User: The target is Lipocalin-like domain-containing protein from Methylobacterium.

Target sequence: MRGLVAILAIGFGLPAAQALEADAVVGTWRLVTATRKIVETGEVIDAYGGPKPNGWITYGRDGRMMVVCAFEGRARPAANDTMSDADRIHLHKTFFAYAGTYQFDADRVTHTIDTSWNEAWTGTSQVRHVEQRGRQLIYTTTPFKFNVDGKLSIITLIWEKYP

Starting minibinder: NVFDKVDYSKAKNPEEELDILLKFIVKEVEKLEKKLGPIYFNEAGTTEEEAAKFYKEMAEAYEKQLRKVKS

Backbone model:
Amino acid sequence: MRGLVAILAIGFGLPAAQALEADAVVGTWRLVTATRKIVETGEVIDAYGGPKPNGWITYGRDGRMMVVCAFEGRARPAANDTMSDADRIHLHKTFFAYAGTYQFDADRVTHTIDTSWNEAWTGTSQVRHVEQRGRQLIYTTTPFKFNVDGKLSIITLIWEKYP
Amino acid sequence: NVFDKVDYSKAKNPEEELDILLKFIVKEVEKLEKKLGPIYFNEAGTTEEEAAKFYKEMAEAYEKQLRKVKS
């Protein structure tokens, strides 16, 4: 009768726009760059051993996140696959991996960590300032003492949507 | 909140305000460590109560100034 029950569309009006917005961060992202500002001096350097660290972060629809990052320049252990204590320390200091739940709001992400390569992080939360530029997320940390040398630092990360 | 005491009057722009805050943070971290001994707070924070409060207030002040730079 009123054939436009285009209203009908109500039942079918899948909120594609809302689903897309709710899904804006869901997926896998590859680390493009990581820079470190040493707060005391203002110097900005590569944060993770060189310009091409290998990092991945995944945000799940289930509210979980996972991240791994290997610094550039990590030494491969000896051919017989035996690691010294010094090798273990170096490999631990040049890597991070953790998982937990996440919450985004307008310009922040909070990661609540329940699994971590560094047990001091387990049970804690971290916050990053977030800016989205197209297919990139730009994260900026708050000031903190950097693992390698204990200097107060700010890290800027650029993540790019994969694929 | 010790970060309410920061004097931005010499800054000409948001980037200079942020620089003033960062220098203030360096000095306040030094004061806190003189009082409490070395404090290891990383991105995940710390469980020491006074240091955790400091870190939270510092992070809030930093984020406020960072937003000015980014806007």

All structures and binding outcomes here are computed rather than measured. Is the binder design N42Y+Y62R+L66V a gain or a loss for binding?

Advisor: A large predicted loss. In the starting binder, loop residue N42 rests against target W121. On helix 2, Y62 covers target T142, P143 and I154, while L66 meets target H129 and T140. The new design has no reliable pose, so its contacts are unknown. A charge at 62 and a shorter side chain at 66 may spoil the packing, but no swap can be blamed individually.

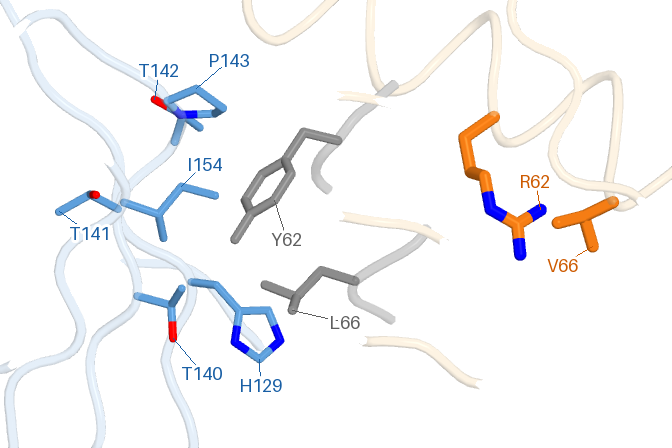
Y62R+L66V overlaid on the earlier pose near target H129, T140, P143 and I154, with old side chains gray, new ones orange and target residues blue. Each close-up shows one of several predicted models, with close polar atoms joined by dashes; some don't hold up in repeat predictions, and the text doesn't count them.

User: Would E63D bind better or worse than the parent, meaning the best design so far?

Advisor: Neither; it is predicted to bind about the same. E63 on binder helix 2 forms a salt bridge with target R108, and the shorter aspartate keeps both the charge and the bridge. The starting binder remains the parent.

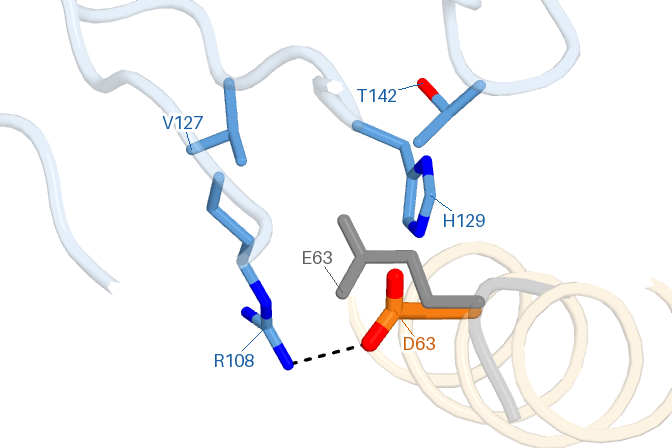
E63D beside target R108, V127, H129 and T142.

User: With F41M+A44N+Y55Q, would binding suffer?

Advisor: No, modelled binding improves, and this becomes the parent. In the binder loop, F41 only grazes target P143, F144 and K145, whereas M41 lies against K145 and the backbones hydrogen-bond. A44 packs against target W121 and T124; N44 stays against W121 and hydrogen-bonds to T124, a polar partner suited to its amide.

On helix 2, Y55 has no lasting contact, and Q55 just brushes target P143 and F144. Binder N42 loses its packing with target W121. The new hydrogen bonds plausibly help, though the swaps share the credit.

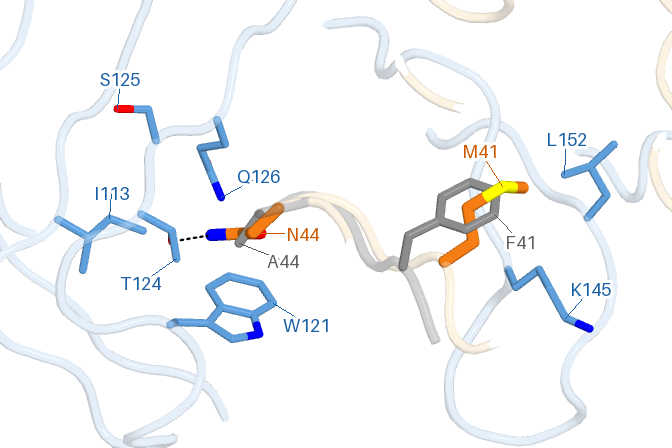
A44N+F41M with target W121, T124, Q126 and K145.

User: Is N44G+A59S+K70L a gain or a loss?

Advisor: A predicted loss. Binder G44 hydrogen-bonds to target T124 through its backbone but gives up target W121, which binder N42 touches again. On helix 2, S59 keeps alanine's contact with target T142 and adds a hydrogen bond, while L70 meets target H129 as lysine does. Glycine's missing side chain and extra flexibility may be the cost, but that swap is not isolated.

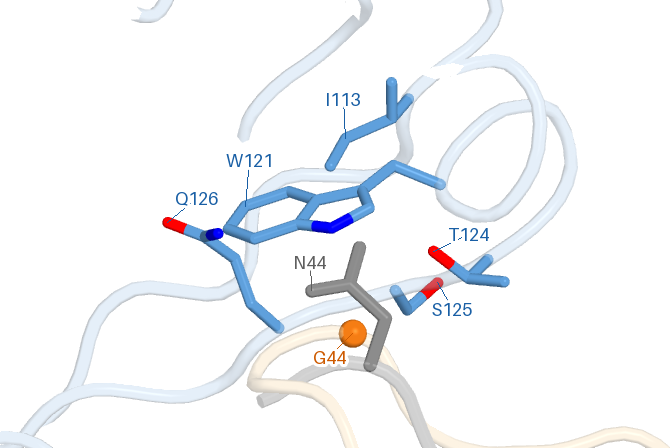
N44G near target W121, T124 and Q126.

User: Would N42D+N44P+E63D bind better or worse than the parent?

Advisor: Far worse, by prediction. Binder D42, like N42, only skims target F144 and K145. P44 sits against target A120, W121 and T124 but lacks asparagine's hydrogen bond to T124. D63 loses glutamate's bridge to target R108 and its packing with T142, and binder E43 comes off target F144. Proline, rigid and unable to donate a hydrogen bond, may distort the loop, though the other swaps could contribute.

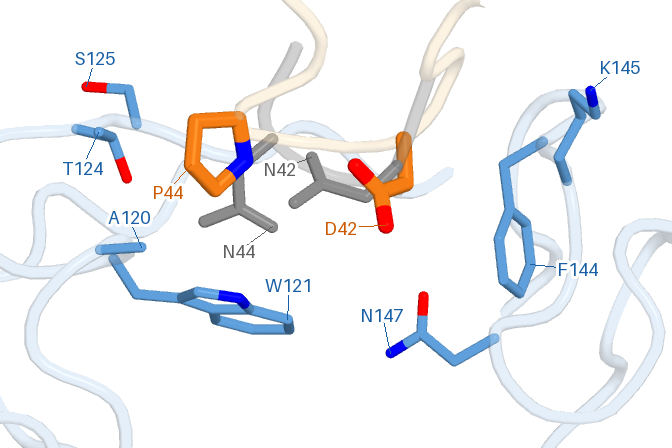
N44P+N42D with target A120, W121, T124, F144 and K145.

User: Would binding suffer with V29T?

Advisor: No, it is expected to hold steady, and the parent stays. Valine and the similarly sized threonine both make only glancing contact with target L152 from helix 1, so the added hydroxyl probably changes little.

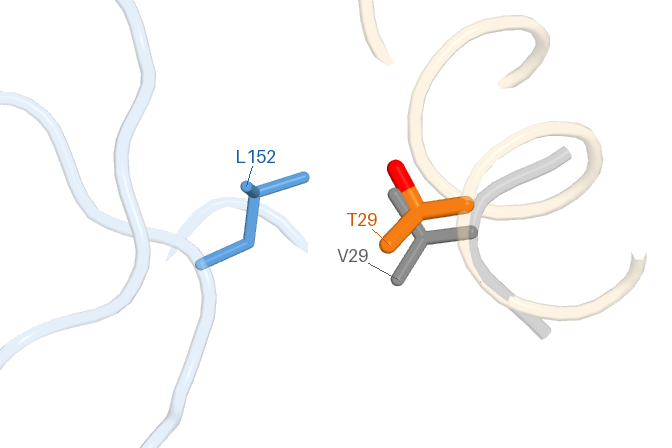
V29T next to target L152.

User: Does E33N+E43A+R67V come out as a gain or a loss?

Advisor: A large computed loss. In the parent, E33 on helix 1 pairs with target K145, and R67 on helix 2 pairs with target D107, though near the like-charged R108. Loop residue E43 bridges to target R128 and rests against W121 and F144. The new design cannot be placed with confidence. Removing these salt bridges is a likely cause, but their separate worth is unclear.

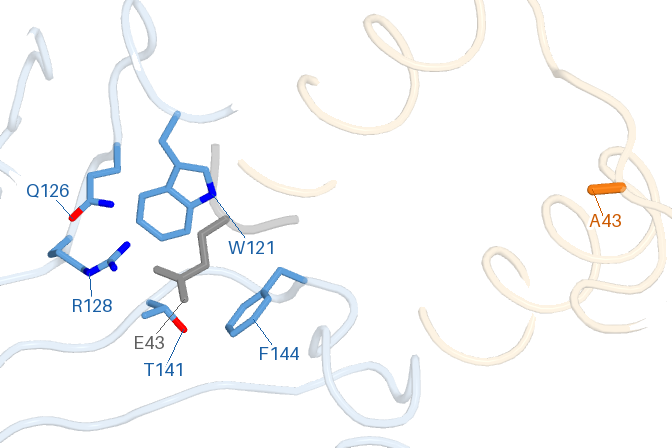
E43A superimposed on the earlier pose, near target W121, R128 and F144.

User: Would L22Q+I39W+R67E bind better or worse?

Advisor: Much worse, in the prediction. L22 on helix 1 nestles against target V39 and I154; Q22 keeps V39 and hydrogen-bonds to target K37, but loses I154. In the loop, I39 grazes target K145, while W39 makes a backbone hydrogen bond to it, and binder M41 gains contact with target F144. R67E turns the bridge with target D107 into a meeting of negative charges. That repulsion and the lost hydrophobic packing may outweigh the additions.

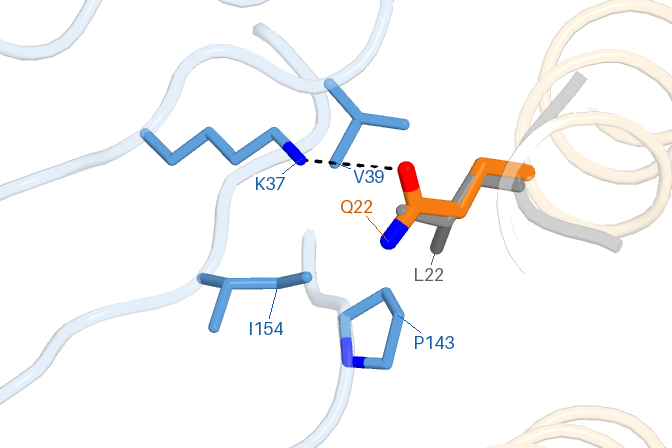
L22Q among target K37, V39, P143 and I154.

User: If E30K is made, does binding suffer?

Advisor: No, predicted binding improves, and E30K is carried forward. E30 on binder helix 1 sits close to target E40, acid beside acid. Lysine forms a salt bridge there, apparently replacing repulsion with attraction.

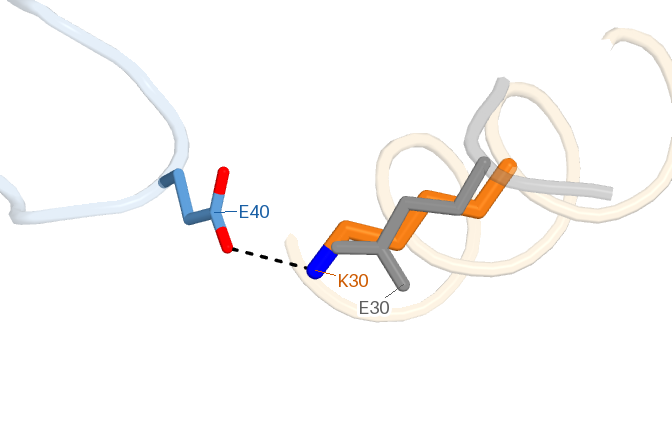
E30K beside target E40.

User: Is the reversal M41F a gain or a loss?

Advisor: Neither; the prediction is a wash, so M41 stays. Phenylalanine keeps methionine's packing and backbone hydrogen bond with target K145, and also reaches target F144 and L152 without evident benefit. That bond therefore does not require methionine, and F41M alone probably does not explain the earlier gain.

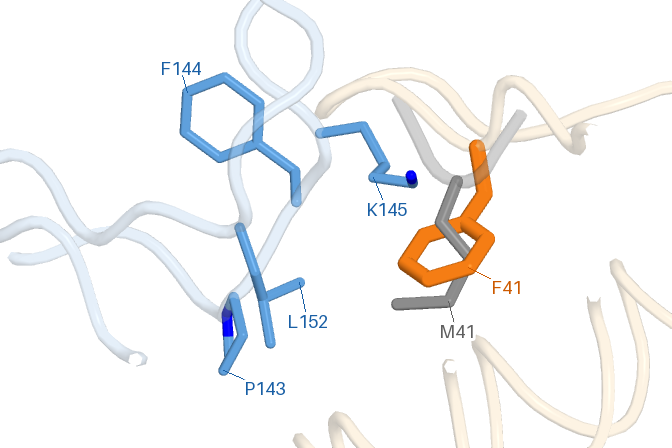
M41F with target P143, F144, K145 and L152.

User: Would N42D alone bind better or worse than the parent?

Advisor: Better, as modelled, and it joins the parent. Binder N42 only brushes target F144, K145 and N147, whereas D42 packs against target W121 and hydrogen-bonds to it. A carboxylate is a good acceptor for tryptophan's ring NH, which may explain the gain. Binder N44 also trades packing against target T124 for a hydrogen bond to target Q126. The earlier loss involving N42D thus probably reflects its companion swaps or the different parent.

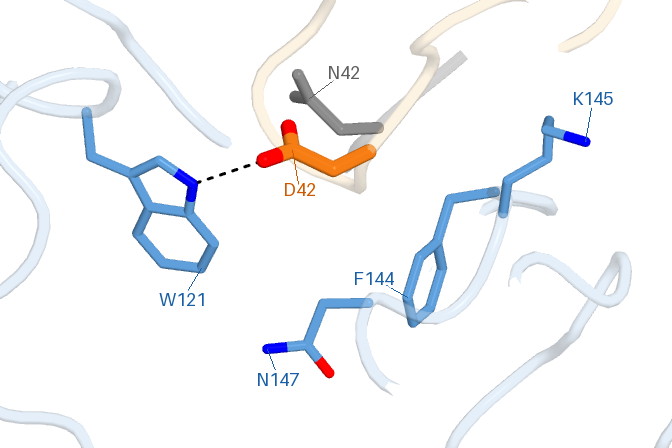
N42D near target W121, F144, K145 and N147.

User: Would Y40M make binding suffer?

Advisor: Yes, computed binding suffers. Binder loop residue Y40 lightly touches target A120 and W121, while M40 has no lasting contact. Binder N44 loses its hydrogen bond to target Q126 and regains packing with T124, binder V29 leaves target L152, and binder I39 exchanges packing against target K145 for a backbone hydrogen bond. Tyrosine's own contacts hardly explain the loss; its ring may help shape the loop.

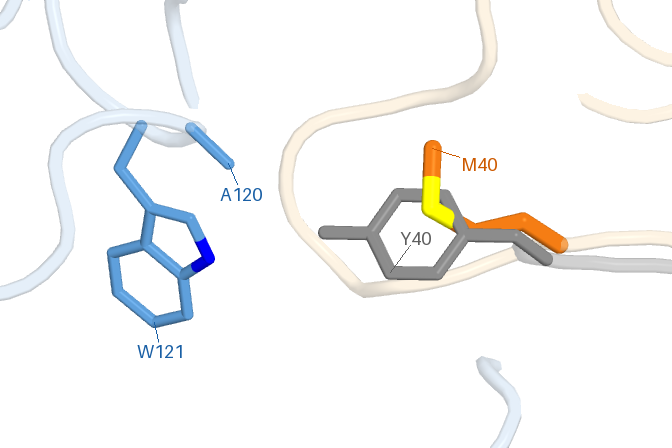
Y40M near target A120 and W121.

User: Is E33K+Y40H+Y62F a gain or a loss?

Advisor: A predicted loss. E33K removes the salt bridge to target K145, and H40 lacks tyrosine's light touch on target A120 and W121. F62 retains target T142, P143 and I154 and adds T140. Binder D42 loses its hydrogen bond to target W121, and binder V29 and I39 change as they do with Y40M. Since the aromatic packing at 62 survives, the other swaps are likelier causes, though none is isolated.

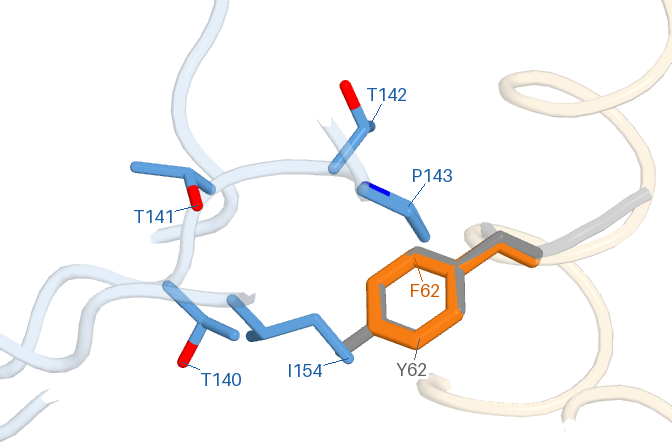
Y62F against target T140, T142, P143 and I154.

User: Would going back with K30E bind better or worse?

Advisor: Neither; predicted binding is about the same, and K30 stays. The bridge to target E40 reverts to neighbouring like charges, and binder V29 and I39 lose their packing against target L152 and K145, respectively. The contacts do not explain this tolerance. Lysine's advantage may be modest, or matter less once binder D42 is present.

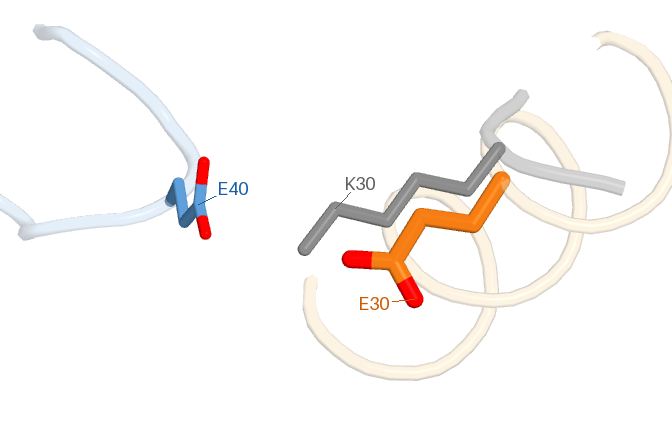
K30E beside target E40.

User: With E43K, would binding suffer?

Advisor: Yes, modelled binding suffers greatly. Binder E43 bridges to target R128 and lies against W121 and F144, while K43 holds no stable contact. Binder N44 loses its hydrogen bond to target T124, and binder V29 and I39 lose their packing too. Target R128 plausibly repels the lysine, unsettling the loop.

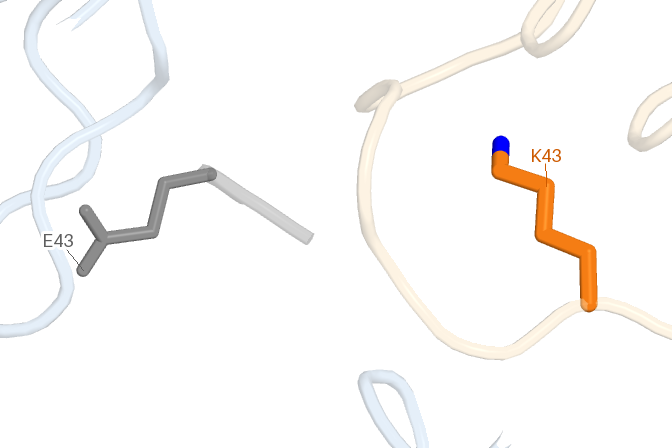
E43K, with the old binder overlaid on the new pose and no target residue near enough to draw.

User: Is E43F a gain or a loss?

Advisor: A large predicted loss. Phenylalanine keeps glutamate's contacts with target W121 and F144 and also lies against R128 and T141, but cannot form the salt bridge. Binder I39 comes off target K145, and binder N44 loses its hydrogen bond to target Q126. With lysine also faring poorly, this position appears to need negative charge more than bulk.

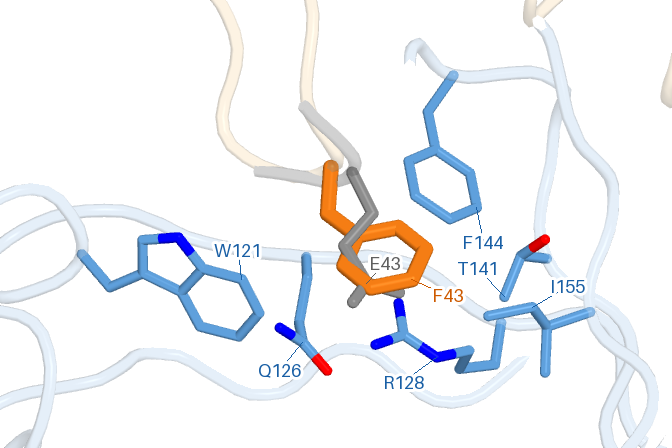
E43F among target W121, R128, T141 and F144.

User: Which design is best overall, and what does this target want from a binder?

Advisor: The best carries E30K+F41M+N42D+A44N+Y55Q. It is predicted to bind far better than the start, with a confidently modelled interface.

Final sequence: NVFDKVDYSKAKNPEEELDILLKFIVKEVKKLEKKLGPIYMDENGTTEEEAAKFQKEMAEAYEKQLRKVKS

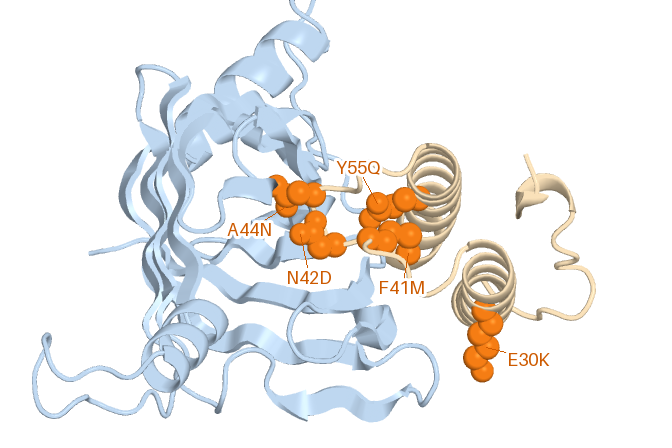
The final complex, with the target pale blue, the binder pale orange and side chains that differ from the start as orange spheres.

The predictions favor a binder loop with glutamate at 43 facing target R128, aspartate at 42 against target W121, and asparagine at 44 hydrogen-bonding to target T124 and Q126. Binder position 41 accepts methionine or phenylalanine, its backbone pairing with target K145, while 40 prefers tyrosine.

On the helices, they favor keeping binder L22 and V26 against target V39, an aromatic residue at 62 over target P143 and I154, and leucine at 66 against target H129 and T140. Around that packing, binder E33, E63, R67 and K70 complement target K145, R108, D107 and E131, respectively. Support for these positions, and for 44, comes mostly from contacts and combined swaps. Binder K30 opposite target E40 helps in one parent but matters little in another.

Above all, the predictions argue against replacing binder E43 with a positive or aromatic residue. Less certainly, they disfavor glycine or proline at 44, polar or charged replacements at 22 and 62, and charge reversals at 33 and 67.